Client: The target is a Cupin 2 conserved barrel domain-containing protein from Alcaligenaceae.

Target sequence: MTRHLARILAGTLCAAAAAAQAQSPADIALLGPELAAQQGRVVLHEDATHHIRTIRATLPPNQDLQPHGPDQGYFIVTVISGTLELGFGTEFDATRLQTLPPGSVFTHPVSQKHFARTGDEPVVLQITSIQPD

Starting minibinder: SFDARNLSYDELREELRKLVYELAKEYGREDDPEMKKEAVDYAFYYFIEGLVDNEEDFAAAIRKVLRR

Consultant: All structures and binding outcomes here are computed predictions, not measurements.

Client: Is complex formation favoured or disfavoured by mutating binder Tyr9 to Arg?

Consultant: Disfavoured, in the prediction. Tyr9, in helix 1, rests against target Gly40 and hydrogen-bonds to the target's Thr58 backbone. The arginine candidate cannot be placed reliably, so the cause is unclear. The starting design remains the reference, our best so far.

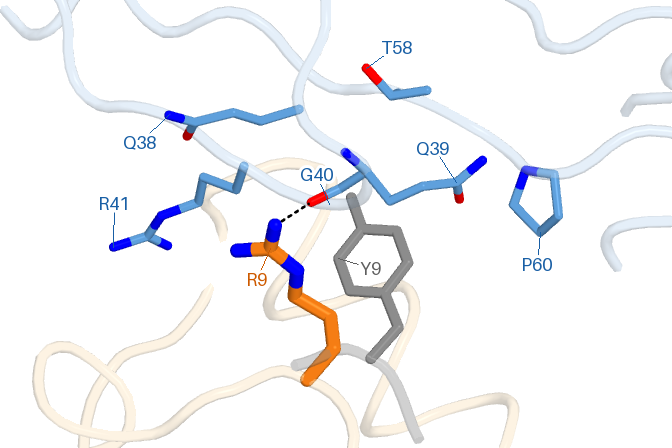
Binder Tyr9 (gray, old) to Arg (orange, new), with target Gly40, Arg41 and Thr58 in blue. Only one of the repeated predictions is pictured each time, with dashes for its possible hydrogen bonds; the text follows the consensus of the predictions, so the two can differ.

Client: Any binding benefit from Arg5 to Asn with Tyr9 to Glu?

Consultant: No predicted benefit, no harm. Loop position 5 only grazes target Arg41 either way. Glu9 trades tyrosine's contacts for a hydrogen bond to the backbone of target Gly40, which binder Ile48 now also touches, perhaps an even exchange.

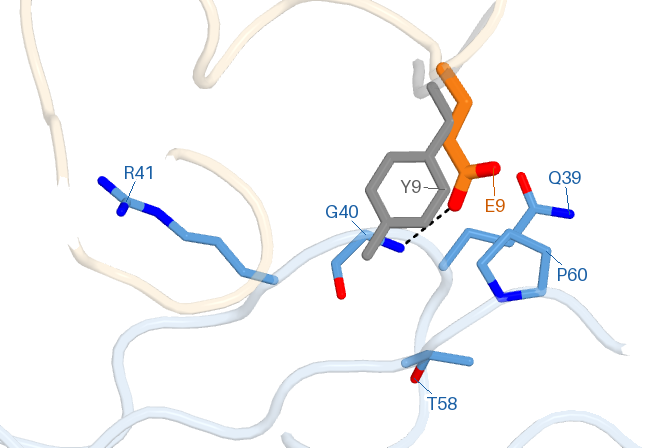
Tyr9 to Glu, near target Gly40 and Thr58.

Client: Would Leu51 to Val disrupt binding?

Consultant: No, modelled binding looks undisturbed. In the loop after helix 2, the shorter valine loses target Gly69 but still reaches Pro70 and Phe75, which may be the hydrophobic contacts that matter. The reference keeps leucine.

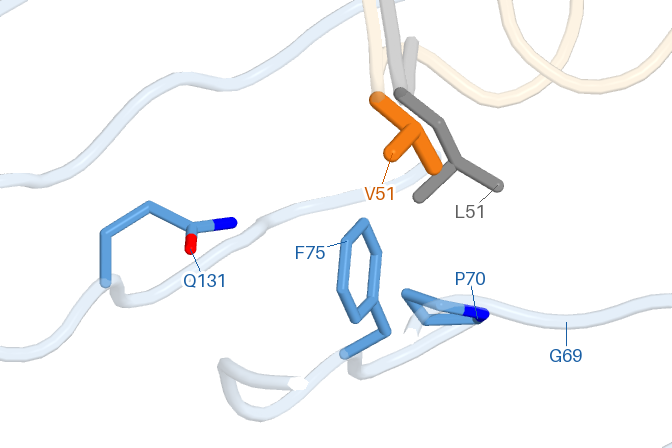
Leu51 to Val, beside target Gly69, Pro70 and Phe75.

Client: Do Phe47 to Leu, Glu49 to Asp and Leu51 to Gln make this a weaker binder?

Consultant: Yes, predicted weaker, with no dependable placement. In the reference, Phe47 lies against target Arg41, while Glu49 hydrogen-bonds to target His68 and His114. Aspartate may fall short of those histidines, and polar glutamine may suit target Phe75 poorly, but the effects cannot be separated.

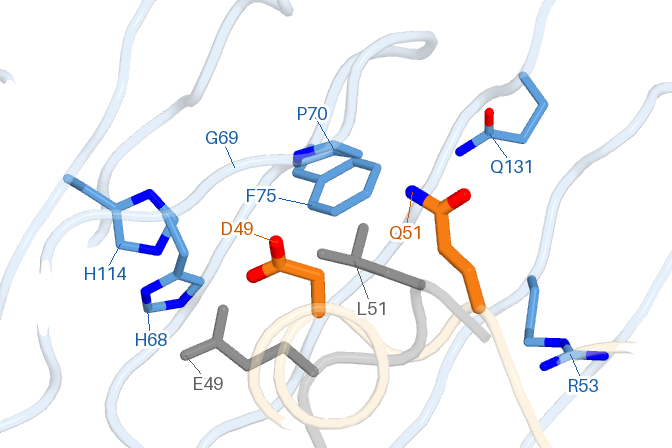
Glu49 to Asp and Leu51 to Gln, with target His68, Phe75 and His114.

Client: What is the expected outcome of Tyr46 to Gln, Ile48 to Leu and Leu51 to Ile?

Consultant: Likely much improved, and this candidate becomes the reference. In helix 2, Gln46 keeps the hydrogen bond to the target's Gly69 backbone but gives up packing against His68. Leu48 settles onto target Leu59, which isoleucine only brushes, and Ile51 retains leucine's contacts. Better hydrophobic fit at 48 is plausible, though no single mutation can take the credit.

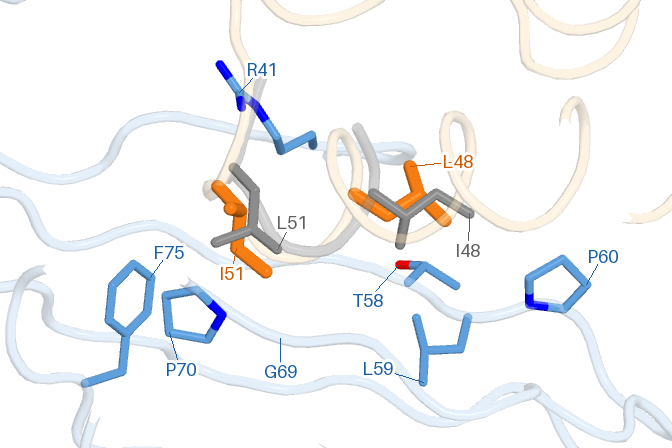
Leu51 to Ile and Ile48 to Leu, with target Leu59, Pro70 and Phe75.

Client: Is complex formation favoured or disfavoured by Phe47 to Tyr?

Consultant: Strongly disfavoured, as modelled. Both residues pack against target Arg41 and hydrogen-bond to it through their backbone. However, binder Tyr45 loses target Leu59, and Gln46 loses its bond to target Gly69. The added hydroxyl may unsettle the helix's fit, but the local contacts don't explain so large a drop.

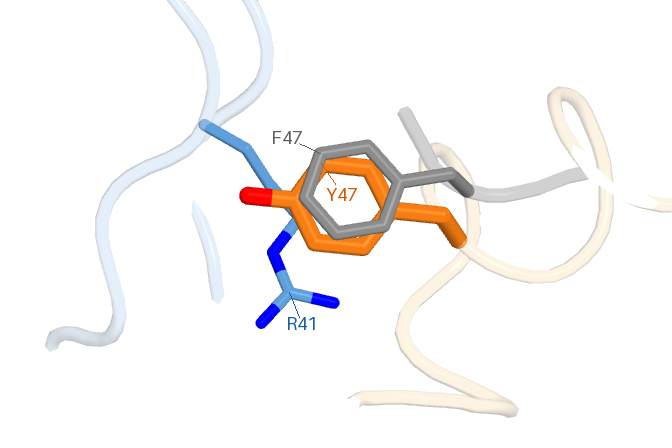
Phe47 to Tyr, beside target Arg41.

Client: Any binding benefit from Glu11 to Phe with Phe47 to Asp?

Consultant: None. The pair is a large predicted liability. Position 11 makes no lasting contact either way. Asp47 replaces ring packing with a salt bridge to target Arg41, and the binder shifts, gaining hydrogen bonds to target Asp71 and Gln66 while losing contacts with Thr58, Leu59 and His68. Charge pairing seems a poor substitute for phenylalanine here.

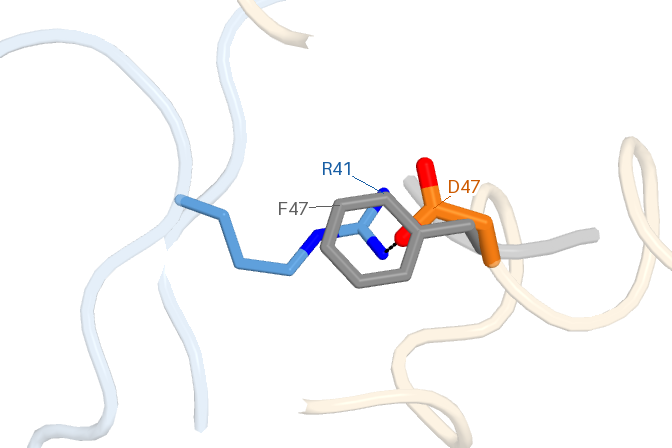
Phe47 to Asp, beside target Arg41.

Client: Would Gly50 to Leu with Asp53 to Ile disrupt binding?

Consultant: Yes, predicted binding is severely disrupted, and no reliable arrangement emerges. In the reference loop, Gly50's backbone hydrogen-bonds to target Arg53, and binder Asp53 forms salt bridges with target Arg41 and Arg53. Isoleucine removes that charge, and leucine may crowd the turn.

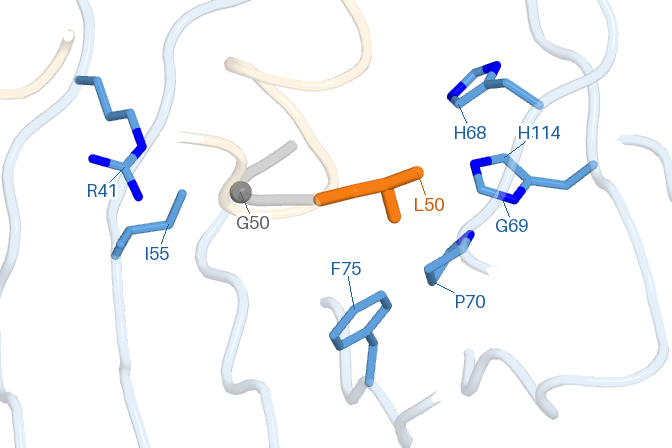
Gly50 to Leu, among target Ile55, His68 and Phe75.

Client: Do Tyr45 to Trp and Asp53 to Ala weaken the binder?

Consultant: Yes, it is computed to be weaker. In helix 2, Trp45 keeps target Leu65 and His68 and trades Leu59 for Pro60, but lacks tyrosine's hydrogen bond to target Gln63. Ala53 forfeits both salt bridges. Either mutation could be responsible.

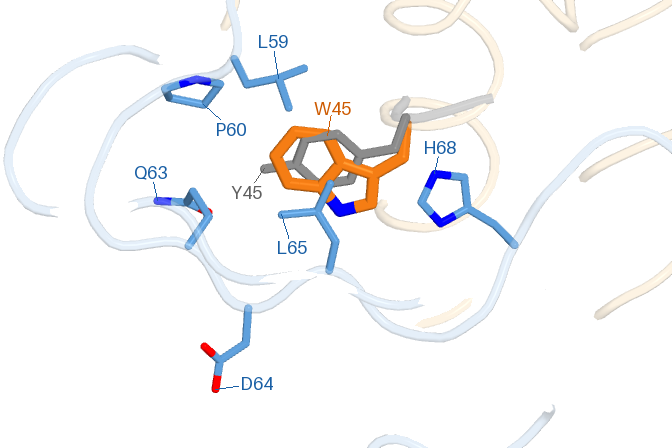
Tyr45 to Trp, with target Pro60, Gln63 and Leu65.

Client: What should I expect from Arg13 to Val with Tyr45 to Leu?

Consultant: Expect impaired binding relative to the reference. Neither residue at 13 steadily touches the target. Leu45 still meets target Leu65 and His68 but loses Leu59 and the Gln63 hydrogen bond, suggesting that hydrophobicity alone is insufficient here.

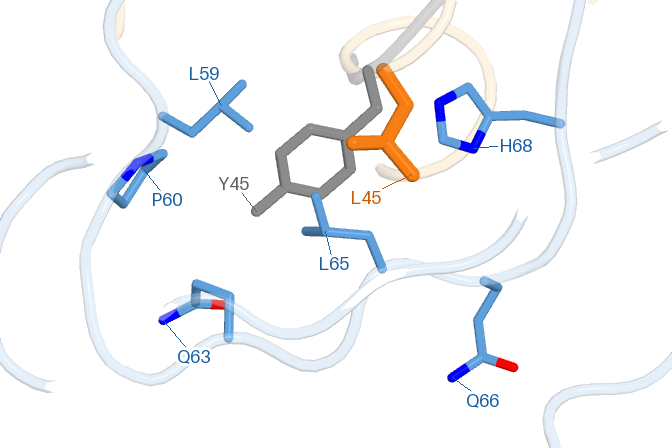
Tyr45 to Leu, with target Leu59, Gln63 and Leu65.

Client: Does Ala60 to Lys favour or disfavour complex formation?

Consultant: Neither; predicted formation is essentially unaffected. This helix 3 position has no steady target contact with either side chain. A backbone hydrogen bond from binder Val52 to target Arg41 appears, without evident benefit, and the reference keeps alanine.

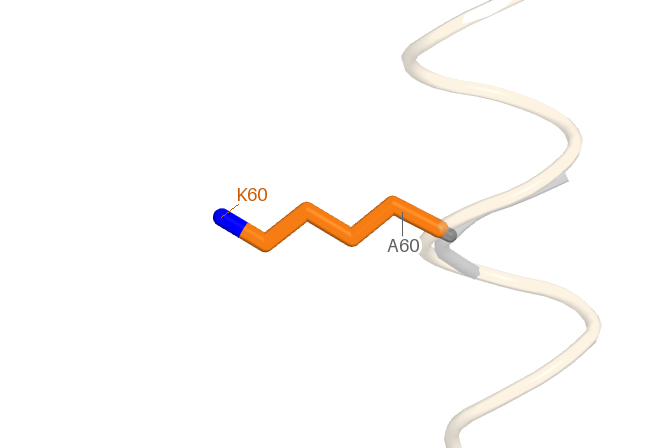
Ala60 to Lys, with no target residue near enough to draw.

Client: Any binding benefit from Tyr9 to Asp?

Consultant: Yes, a predicted benefit, making this the new reference. Asp9 gives up target Thr58, but nestles against target Gln39, bonds to it through its own backbone, and hydrogen-bonds to the target's Gly40 backbone. Binder Leu48 also gains target Gly40, and Val52 bonds to target Arg41. A short acid seems to fit this target loop better than the longer glutamate or positive arginine.

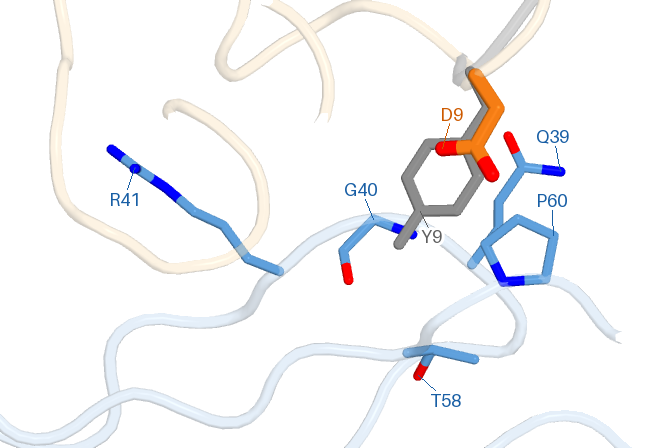
Tyr9 to Asp, near target Gln39 and Gly40.

Client: Would Asp9 to Ser, Met35 to Ile and Tyr45 to Ile disrupt binding?

Consultant: Yes, badly, according to the prediction. Ser9 only skims target Gln39 and Gly40. Ile45 keeps target Leu65 and gains Pro60 but loses Leu59 and His68, while position 35 has no stable contact. Binder Lys64's salt bridge to target Asp71 also disappears. Losses at 9 and 45 may both contribute.

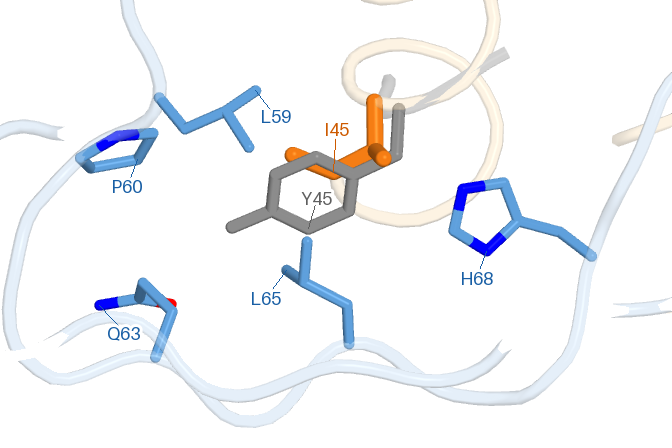
Tyr45 to Ile, with target Leu59, Pro60 and Leu65.

Client: Do Arg5 to Glu and Tyr42 to Thr make this a weaker binder?

Consultant: No, a stronger one as modelled, and both mutations enter the reference. Glu5 forms a salt bridge with target Arg41, which arginine would tend to repel. Thr42, in helix 2, largely releases target His68. Meanwhile binder Tyr45 exchanges target His68 for Pro60 and a Gln63 hydrogen bond, and binder Glu38 meets target Gln66. The new charge pair, the repacking or both could explain the gain.

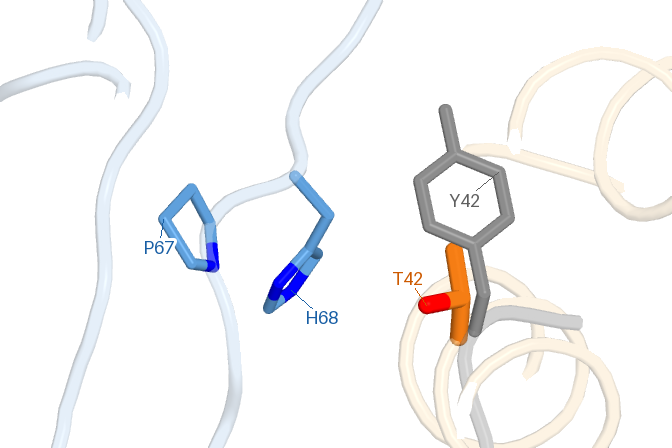
Tyr42 to Thr, beside target Pro67 and His68.

Client: What is the expected outcome of Tyr45 to Ile, Gln46 to Leu and Val52 to Ala?

Consultant: Likely impaired relative to the reference. Ile45 and Leu46 both touch target His68, but their nonpolar side chains cannot keep the hydrogen bonds to target Gln63 and Gly69, a plausible cost. Ala52 preserves the backbone bond to target Arg41.

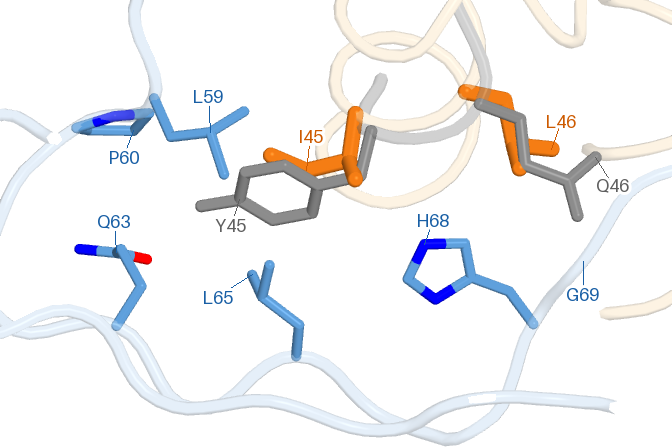
Tyr45 to Ile and Gln46 to Leu, with target Gln63, His68 and Gly69.

Client: Is complex formation favoured or disfavoured by Phe47 to Glu with Ile51 to Asp?

Consultant: Heavily disfavoured, in the prediction. Glu47 gains a salt bridge to target Arg41 but loses phenylalanine's packing and backbone bond, and binder Glu5 loses its own bridge, perhaps through competition. Binder Asp9 loses its hydrogen bonds too. Asp51 no longer contacts target Phe75, whose ring probably suits a charge poorly.

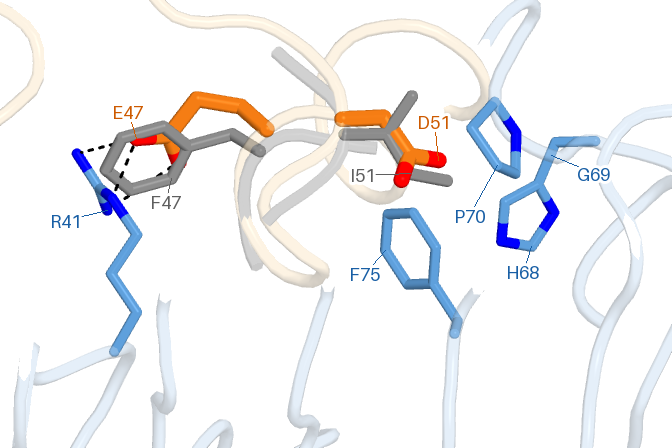
Ile51 to Asp and Phe47 to Glu, with target Arg41, Pro70 and Phe75.

Client: Any binding benefit from Asp53 to Gln?

Consultant: None. It's a predicted liability. Glutamine still hydrogen-bonds to target Arg41 and Arg53, but the salt bridges are gone. As the only mutation, it suggests that the negative charge matters, consistent with the alanine and isoleucine candidates.

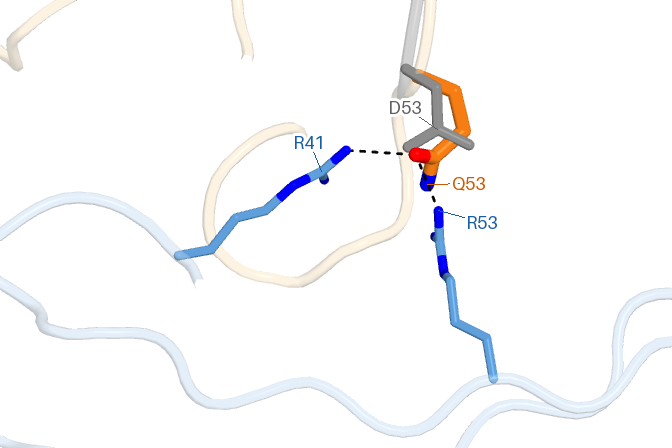
Binder Asp53 to Gln, beside target Arg41 and Arg53.

Client: Which candidate is best overall?

Consultant: The one carrying Arg5 to Glu, Tyr9 to Asp, Tyr42 to Thr, Tyr46 to Gln, Ile48 to Leu and Leu51 to Ile. Its predicted binding is far better than the starting design's, with a confidently modelled interface.

Final sequence: SFDAENLSDDELREELRKLVYELAKEYGREDDPEMKKEAVDTAFYQFLEGIVDNEEDFAAAIRKVLRR

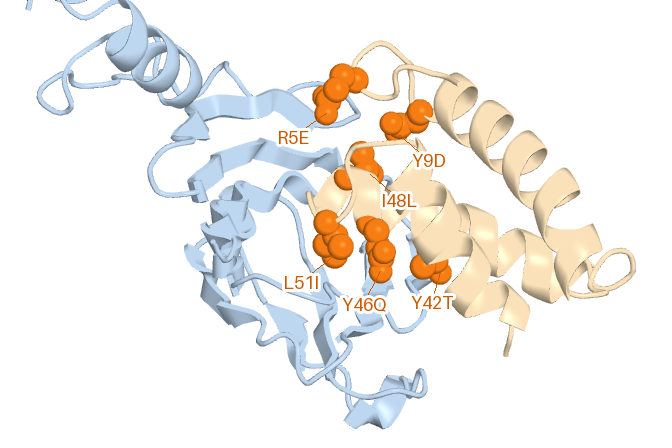
The final complex, with the target pale blue, the binder pale orange and mutated side chains as orange spheres.

Client: So what does this target want from a binder?

Consultant: The predictions favour acids in particular places: Asp53 for target Arg41 and Arg53, Asp9 for the target's Gln39 and Gly40 loop, and possibly Glu5 for Arg41. They favour phenylalanine at 47 against that same arginine, and tyrosine at 45, which offers both packing and a hydrogen bond to target Gln63. Aliphatic side chains suit 48, against target Leu59, and 51, against target Pro70 and Phe75. The best candidate also keeps a hydrogen-bond donor at 46, Glu49 reaching the target's histidines and Gly50 in the turn, though none is tested alone.

They argue against arginine at 9, tyrosine at 47 and a neutral residue at 53. Less directly, the combined mutations warn against acids at 47, polar residues at 51 and replacing Tyr45. A new salt bridge does not appear to repay the loss of good packing.